Side-chain replacements in an antibody Fv against a Thomasclavelia DNA-packaging protein

Target, the DNA-packaging protein from Thomasclavelia (possibly one domain of it): MDQKNKSFYLEKIKILLDIDDTDIYDSKIEILLSGAINTLKKAGIPEIEKDSELATNYAICLALETSKLMDMDFNSDILQRLYITSVVTLRTEFTDEK

Starting Fv, with heavy (HC) and light (LC) chains each numbered sequentially: VH: EVQLVESGGGLVKPGGSLKLSCTASGFTFSKYWMSWVRQTPEKRLEWVAFISKDGSEKYYPDTVKGRFTISRDNAENTLYLQMSSLKSEDTAIYYCARLFDRIIKYWGLGTTLTVSS VL: DIQMTQSPSSLSASLGGRVTITCKASQDVYMDLAWYQHKPGKGPRLLIHYAALLKPGIPSRFSGSGSGRDYSFSISNLEPEDVATYYCLQDYDGWSFGAGTKLELK

Folding the sequences together gives this model.
């Protein structure tokens, strides 16, 4: 993932996890982002560009996967529901193409 | 605590000029895009300007382009809106807004501009 | 440019009741939609972003849903402090605000 996509998704992850008021997690999120991307690839979701119509759905998936890797209590029932919907949307878009 | 305090509003004649200020506190000002958004007397919200973190990128809708200039002073934690060639349509409450990923998470209290003869 | 059609323009409801406000976009906005509350003499307040995600500290009686072009915002168990004007905002392509919905209590 190139630097422009990393910066775009870093910002979205931060606001989805309500940590946009600080940069203390930025380096940790950037390191963990590769793990989150690979987890989603194994689930049939490829890397998605920042200008894609699906960028927000992908960001929701990255935020939840990153939060798991950070071992932090980012408990939001709504974020988990958005994650499930986003996973279904993304897998439908790419399963039919392959 | 995030605070955004606008000032500089007032009564101005058509064709006049006015400069609005917004003083920011409770966060690192230079790390955020900022915006001006206005509420018309009809209670419509309208985007007025965006400015990047370092002030190098500025964006305006056609309705104000060429007449309004957004700027910032990161050393003084202050956002500005220089307005010229004011029209009655510019009558509004002007809000300072802090952006993150295009989302307005924090708004100021607003400052009122009235343009009338 | 994306146009947001917000309905209704005003509504009146009883304490403890439920209201629903809708925004329809002229094209898909892919859940890049937020809801704001505005009271006179105060700045607008973010309630919901990404169509359904409550900002921390916002009561759970506020809710949002929708996808594509069609989005809804609801308030249940209405309280006196809910008297306000509510706006949607899409940020998928530029910014477009809905025209607002003024909520009053009967």
């Amino acid at each position: 993932m190139d630097q422009k996509n990393k910066s775009f998704y870093l910002e979205k992850i931060k606001i989805l996890l309500d940590i946009d008021d600080t940069d203390i997690y930025d380096s940790k999120i950037e390191i963990l982002l590769s793990g989150a991307i690979n987890t989603l690839k194994k689930a049939g979701i490829p890397e998605i560009e920042k200008d894609s119509e699906l960028a927000t759905n992908y960001a929701i998936c990255l935020a939840l996967e990153t939060s798991k890797l950070m071992d932090m209590d980012f408990n939001s029932d709504i974020l988990q529901r958005l994650y499930i919907t986003s996973v279904v949307t993304l897998r439908t878009e790419f399963t039919d193409e392959k | 605590e995030v605070q955004l305090v606008e000032s500089g509003g007032g009564l101005v004649k058509p064709g006049g000029s006015l400069k609005l200020s917004c003083t920011a506190s409770g966060f690192t000002f230079s790390k955020y895009w900022m915006s001006w958004v206005r509420q018309t007397p009809e209670k419509r919200l309208e985007w007025v300007a965006f400015i990047s973190k370092d002030g190098s990128e500025k964006y305006y809708p056609d309705t104000v382009k060429g007449r309004f200039t957004i700027s910032r002073d990161n050393a003084e934690n202050t956002l500005y809106l220089q307005m010229s060639s004011l029209k009655s349509e510019d009558t509004a409450i002007y809000y300072c807004a802090r952006l993150f990923d295009r989302i307005i998470k924090y708004w100021g209290l607003g400052t009122t501009l009235t343009v009338s003869s | 440019d994306i146009q947001m059609t917000q309905s209704p323009s005003s509504l009146s409801a009883s304490l403890g009741g439920r209201v629903t406000i809708t925004c329809k976009a002229s094209q898909d906005v892919y859940m890049d939609l937020a809801w704001y509350q505005h009271k006179p003499g105060k700045g607008p307040r973010l309630l919901i972003h990404y169509a359904a995600l409550l900002k921390p500290g916002i009561p759970s009686r506020f809710s949002g849903s929708g996808s594509g072009r069609d989005y809804s915002f609801s308030i249940s168990n209405l309280e006196p402090e809910d008297v306000a004007t509510y706006y949607c905002l899409q940020d998928y392509d530029g910014w477009s605000f809905g025209a607002g919905t003024k909520l009053e209590l009967k």

All structures and binding effects here were computed, not measured.

Step 1. When LC Tyr50Phe was modeled, the complex was stabilized, and this became the baseline. Both rings, in CDR-L2, packed against target Ile15, Leu16 and Thr56. The tyrosine hydroxyl had no hydrogen bond to the target, so removing it probably suited this largely nonpolar patch.

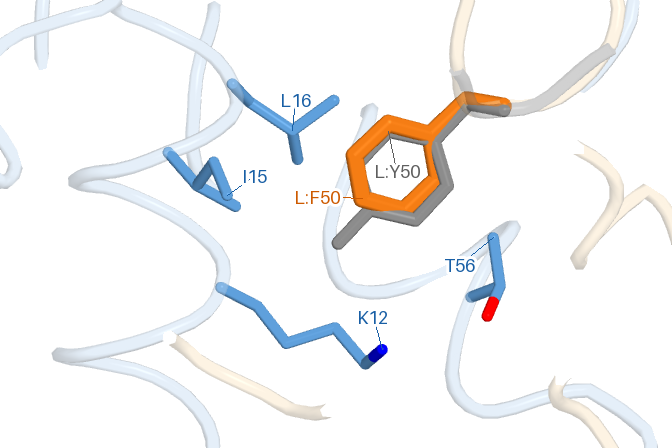
LC Tyr50Phe beside target Lys12, Ile15, Leu16 and Thr56, with the old side chain gray, the new one orange and target residues blue. Each close-up shows one of several predicted models, with close polar atoms joined by dashes; some don't hold up in repeat predictions, and the text doesn't count them.

Step 2. With HC Asp101Tyr, predicted affinity fell sharply. This CDR-H3 aspartate had formed a salt bridge with target Lys12, despite lying near the like-charged Glu11. The tyrosine variant could not be placed reliably, perhaps because a bulky, neutral ring cannot supply that charge pairing.

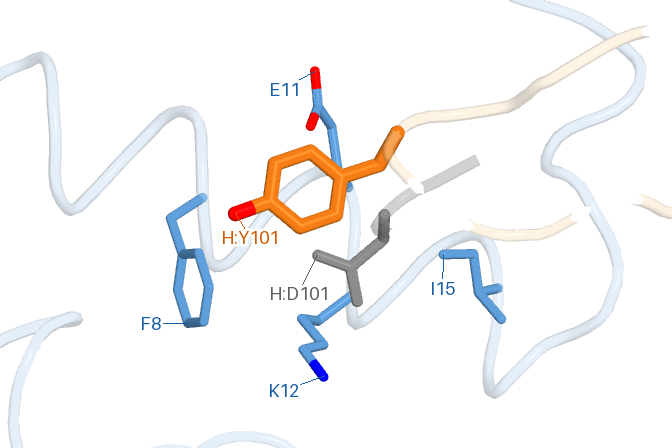
HC Asp101Tyr with target Phe8, Glu11, Lys12 and Ile15.

Step 3. The computed outcome of HC Arg98Tyr plus LC Pro56His was a large loss of binding. Arg98 had paired with target Asp20 and Asp21, while Pro56 rested against Asp18 in the same acidic loop. No dependable binding geometry emerged. Losing the positive charge is a plausible cause, though the two replacements were not separated.

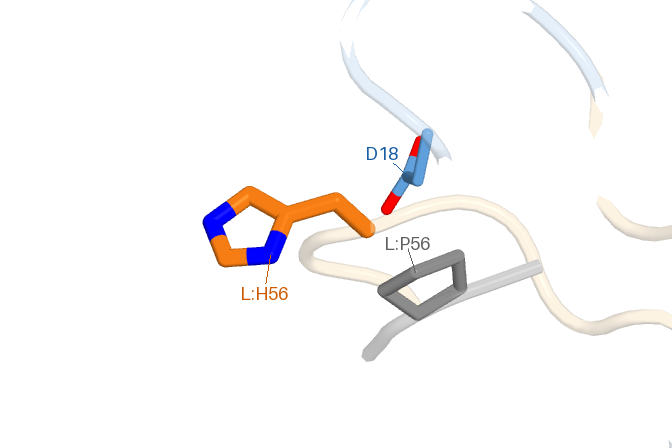
LC Pro56His next to target Asp18.

Step 4. Modeling HC Tyr106Ala with LC Tyr92Glu strongly destabilized the complex and left its arrangement uncertain. Tyr106 had hydrogen-bonded to target Asp21, which alanine cannot do. Tyr92, in CDR-L3, had lain against target Glu53, where another carboxylate might be repelled.

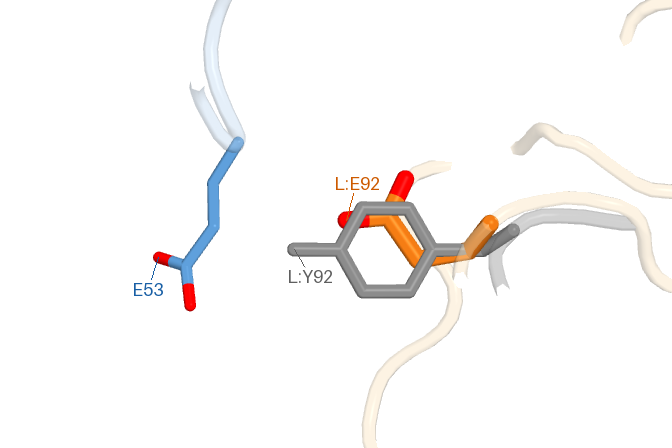
LC Tyr92Glu next to target Glu53.

Step 5. With HC Asp101Asn and HC Arg102Thr, expected affinity dropped steeply, and the model found no convincing way to bind. Arg102 had no consistent target contact in the baseline. Asparagine keeps roughly the shape of Asp101 without its charge, which again points toward the bridge to target Lys12, although Thr102 may have contributed.

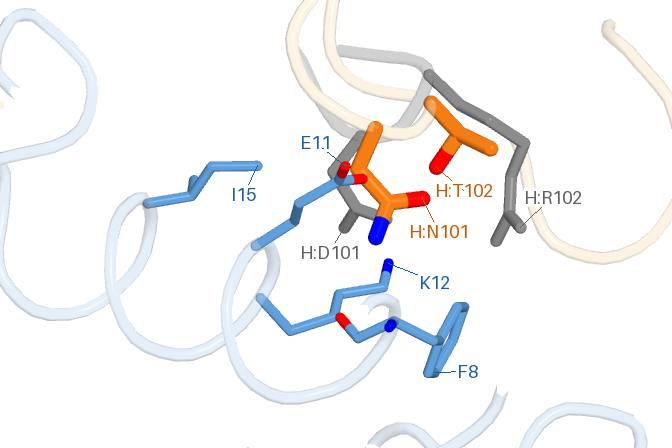
HC Asp101Asn and Arg102Thr with target Phe8, Glu11, Lys12 and Ile15.

Step 6. HC Lys31Asn together with LC Pro56Lys gave a predicted loss of binding. Lys31, in CDR-H1, had formed a salt bridge with target Asp23, whereas the shorter, neutral asparagine only grazed it. Lys56 packed against target Asp18 as proline had, without forming a compensating bridge.

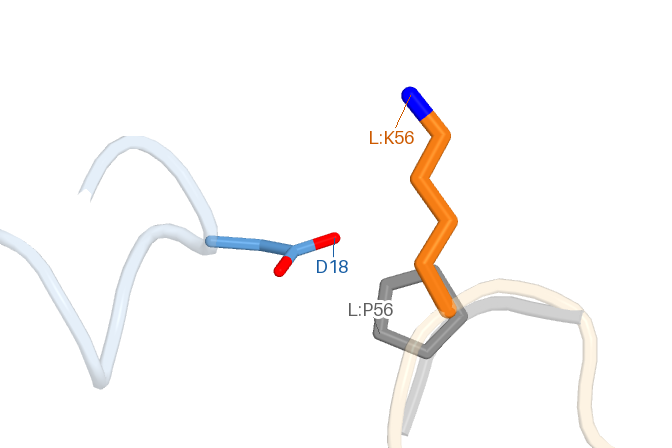
LC Pro56Lys beside target Asp18.

Step 7. When HC Lys105Ser and LC Asp32Asn were modeled, the complex was destabilized. Lys105 had bridged to target Asp18 and Asp20, and Asp32 had hydrogen-bonded to Thr56. The Fv now sat differently, with Ser105 just brushing target Ile24 and Tyr25, and Asn32 just reaching Lys28. The old contacts may have helped fix its orientation.

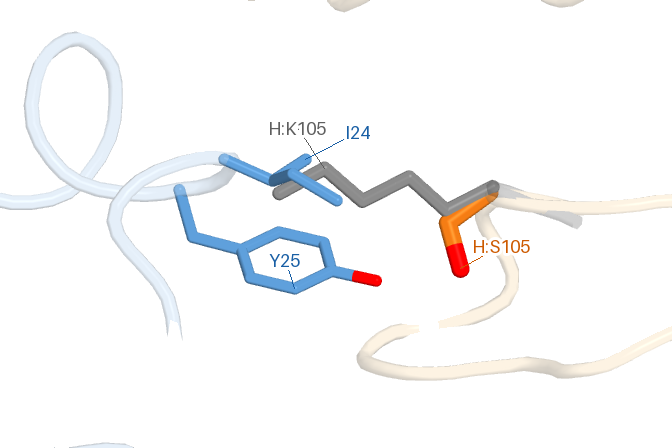
HC Lys105Ser near target Ile24 and Tyr25, with the old binder laid onto the new pose.

Step 8. With HC Tyr106His and LC Asp32His, computed affinity fell a long way. The original residues had hydrogen-bonded to target Asp21 and Thr56, respectively. Histidine can make such bonds, but with different reach and geometry. The complex was too uncertain to show which position mattered.

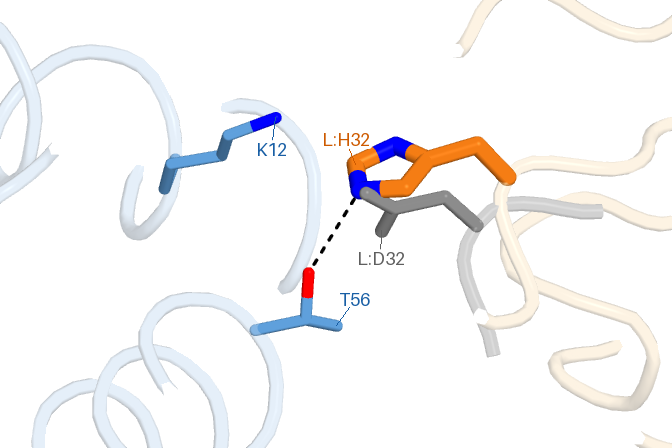
LC Asp32His with target Lys12 and Thr56.

Step 9. The predicted result of HC Asp101Tyr plus LC Phe50Tyr was a major loss of binding, with no reliable placement. The pair removed the carboxylate facing target Lys12 and restored the hydroxyl near Ile15 and Leu16. Asp101Tyr alone had already had this effect, so little could be learned about position 50.

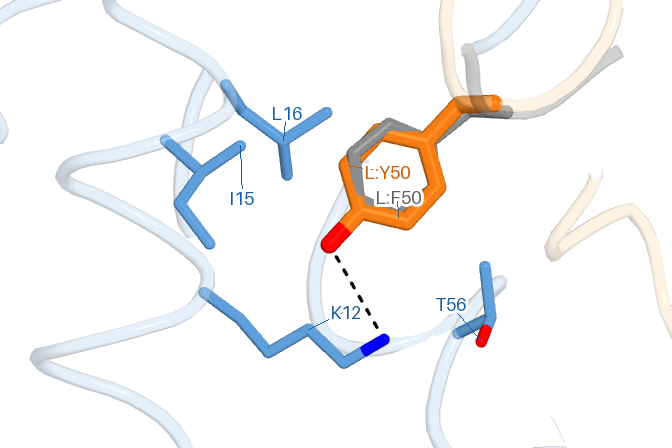
LC Phe50Tyr with target Lys12, Ile15, Leu16 and Thr56.

Step 10. Modeling HC Tyr32Trp with HC Ile103Val greatly destabilized the complex, leaving no trustworthy structure. Tyr32 had hydrogen-bonded to the backbone of target Asp20, and Ile103 had packed against Ile15. Tryptophan lacks the hydroxyl and valine is shorter, so either contact could have suffered.

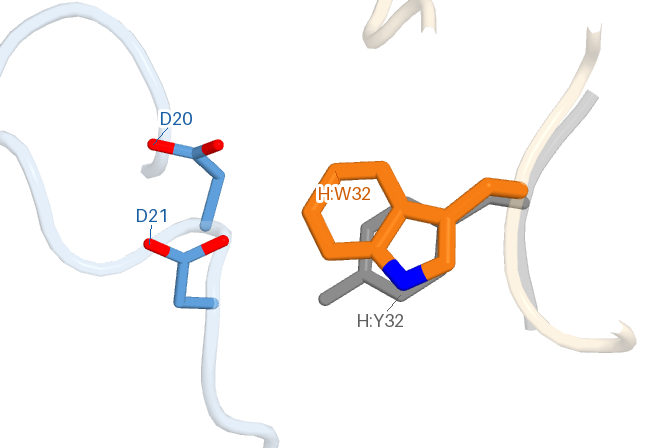
HC Tyr32Trp near target Asp20 and Asp21.

Step 11. With LC Tyr30His and LC Met31Ile, predicted affinity rose, and both CDR-L1 replacements entered the baseline. His30 kept the hydrogen bond and packing with target Glu53. Met31 had only skimmed target Asn57 and Leu82, while the branched Ile31 settled against Thr56. HC Lys105 also gained packing with target Ile15. A snugger fit may explain the gain, but neither replacement was tested alone.

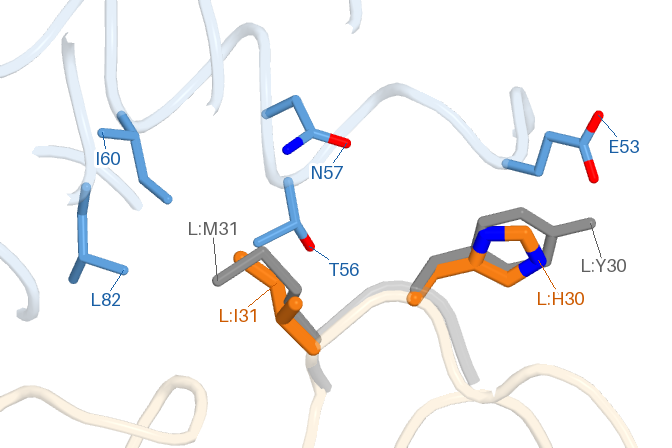
LC Tyr30His and Met31Ile with target Glu53, Thr56, Asn57, Ile60 and Leu82.

Step 12. The computed outcome of LC Asp32Pro was no real change in binding, so aspartate stayed. Proline exchanged the hydrogen bond to target Thr56 for packing against it, and LC Ile31 reached target Ile60. The added nonpolar contact may have offset the lost bond.

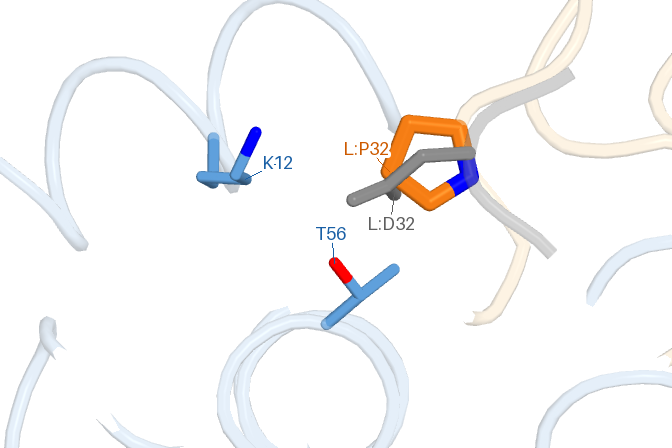
LC Asp32Pro with target Lys12 and Thr56.

Step 13. When HC Tyr32Trp and HC Lys105Asn were modeled, the complex was severely destabilized and its geometry became doubtful. Both positions had engaged the target's acidic loop, Tyr32 at the Asp20 backbone and Lys105 through bridges to Asp18 and Asp20. Neutral asparagine cannot replace those bridges, but tryptophan may share the blame.

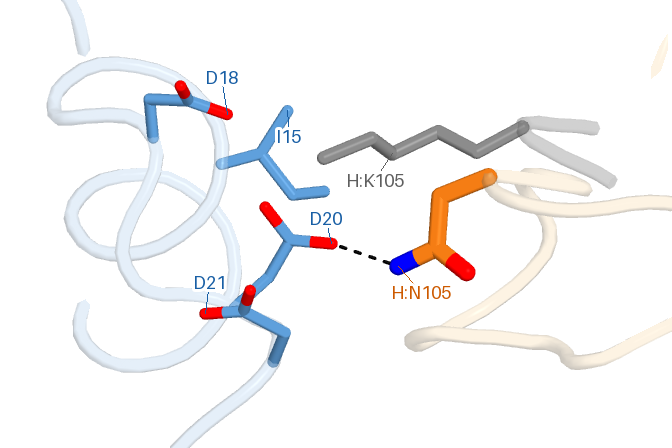
HC Lys105Asn with target Ile15, Asp18, Asp20 and Asp21.

Step 14. With LC Asp32Gln and LC Tyr92Arg, expected affinity stayed about where it was, and the baseline was retained. Gln32 kept the hydrogen bond to target Thr56 and added packing. Arg92 lay against target Glu53 like the tyrosine, without a salt bridge, and LC His30 gained a bond to the Glu53 backbone. This region seemed fairly accommodating.

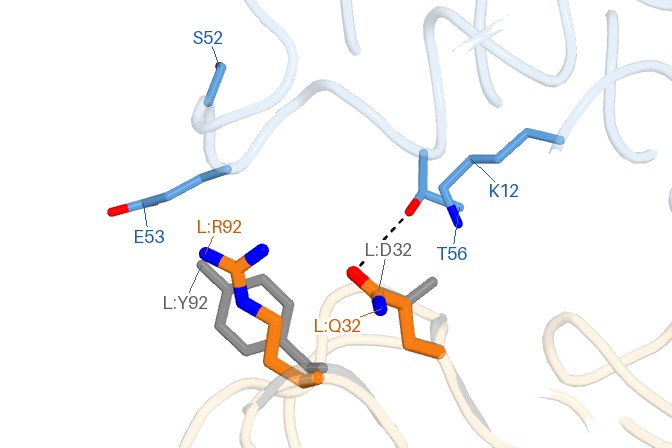
LC Asp32Gln and Tyr92Arg with target Lys12, Ser52, Glu53 and Thr56.

Step 15. HC Phe100Leu combined with LC Ala52Ile produced a large predicted loss of binding. Phe100, in CDR-H3, had packed against target Glu11, Lys14, Ile15 and Asp20. Leucine no longer reached Lys14, and HC Lys105 lost its contact with Ile15. Ile52 packed against target Ile78 and Leu82, which alanine had hardly touched. Either the missing ring or crowding at position 52 could have outweighed that addition.

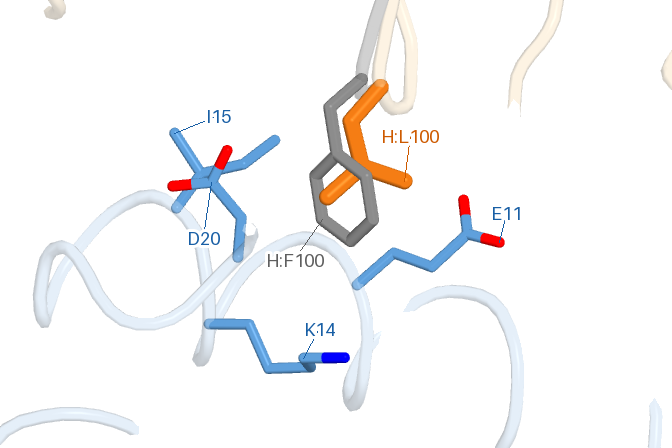
HC Phe100Leu with target Glu11, Lys14, Ile15 and Asp20.

Step 16. Modeling HC Phe100Arg with LC His30Arg heavily destabilized the complex, and no credible arrangement remained. Flexible, charged chains replaced the rings that had lain against target Ile15 and Glu53, respectively. Nearby acidic residues might seem inviting for arginine, but they apparently could not make up for those rings.

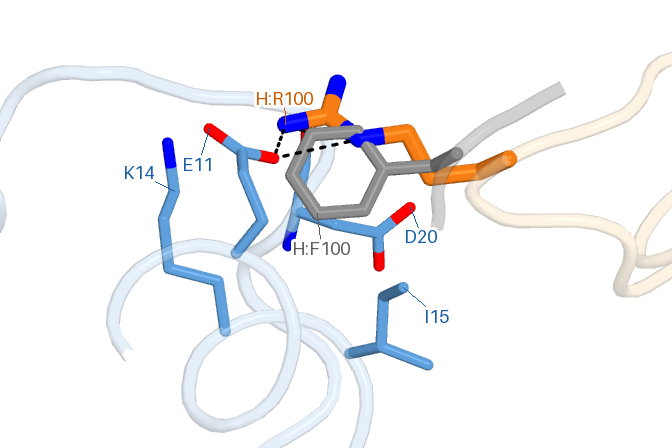
HC Phe100Arg with target Glu11, Lys14, Ile15 and Asp20.

Step 17. With HC Trp33Asp and LC Lys55Arg, computed affinity rose, and the pair joined the baseline. Neither position, in CDR-H1 and CDR-L2 respectively, touched the target consistently before or after. Elsewhere, HC Asp101 gained packing against target Glu11, and HC Lys105 added a bridge to Asp21 while leaving Ile15. The benefit was presumably indirect, and the contacts do not show which replacement caused it.

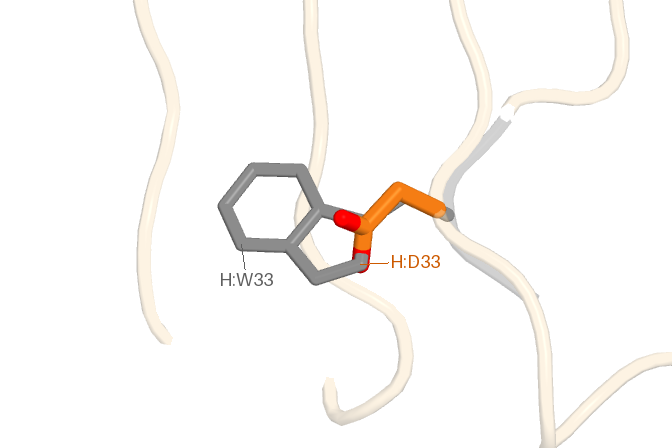
HC Trp33Asp, with no target residue close enough to be drawn.

Step 18. The predicted outcome of HC Phe100Tyr plus LC His49Ile was a loss of binding. Tyr100 hydrogen-bonded to the target Glu11 backbone but gave up Lys14, and framework Ile49 scarcely met target Ile15, where histidine had packed. LC Arg55 gained a bond to the Ile15 backbone and a bridge to Asp18. However, HC Tyr32 and Arg98 lost their links to target Asp20, and HC Asp101 its packing on Glu11. The new polar contacts seem to have been worth less than those displaced.

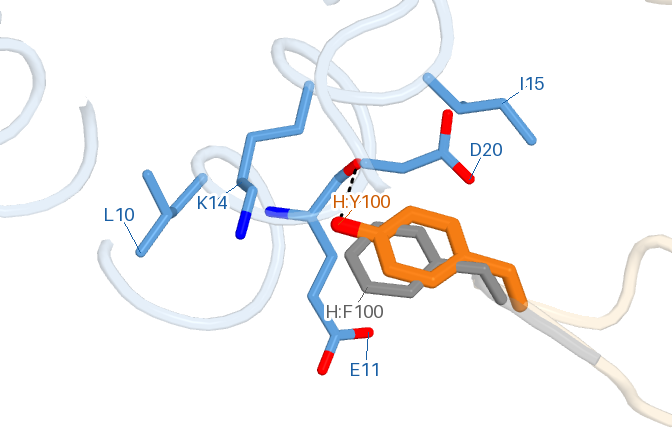
HC Phe100Tyr with target Leu10, Glu11, Lys14, Ile15 and Asp20.

The best design was the baseline from step 17, carrying HC Trp33Asp and LC Tyr30His, Met31Ile, Tyr50Phe and Lys55Arg. It was predicted to bind far better than the starting Fv, with a confidently modeled interface.

Final sequence: VH: EVQLVESGGGLVKPGGSLKLSCTASGFTFSKYDMSWVRQTPEKRLEWVAFISKDGSEKYYPDTVKGRFTISRDNAENTLYLQMSSLKSEDTAIYYCARLFDRIIKYWGLGTTLTVSS VL: DIQMTQSPSSLSASLGGRVTITCKASQDVHIDLAWYQHKPGKGPRLLIHFAALLRPGIPSRFSGSGSGRDYSFSISNLEPEDVATYYCLQDYDGWSFGAGTKLELK

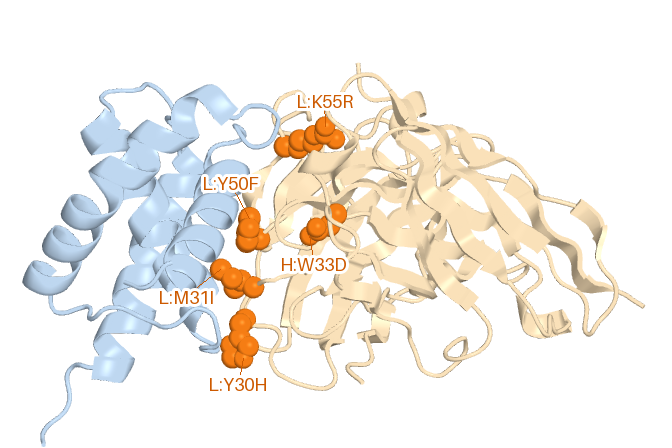
The whole final complex, with the target pale blue, the binder pale orange and side chains that differ from the start as orange spheres.

For this target, the predictions favor positive charge and hydrogen-bond donors facing its acidic loop: HC Arg98 and Lys105 across Asp18, Asp20 and Asp21, with HC Tyr32 and Tyr106 alongside. HC Lys31 and Lys53 paired with target Asp23 and Glu11. Target Lys12 appears to want a carboxylate at HC 101, since every variant lacking one fared much worse.

On the helical surface, they favor nonpolar packing: HC Phe100, HC Ile103 and LC Phe50 around target Ile15, supported by LC His49, with LC Ile31 against Thr56 and LC Leu53 and Leu54 near Ile78. LC His30 suited target Glu53, while LC 32 and 92 allowed some variation without a gain.

The predictions argue against neutralizing the salt bridges, replacing HC Phe100 or the HC tyrosines facing the acidic loop, and keeping a hydroxyl at LC 50. Most of these warnings came from paired replacements, so they are firmest for HC Asp101Tyr and LC position 50, which were tested alone.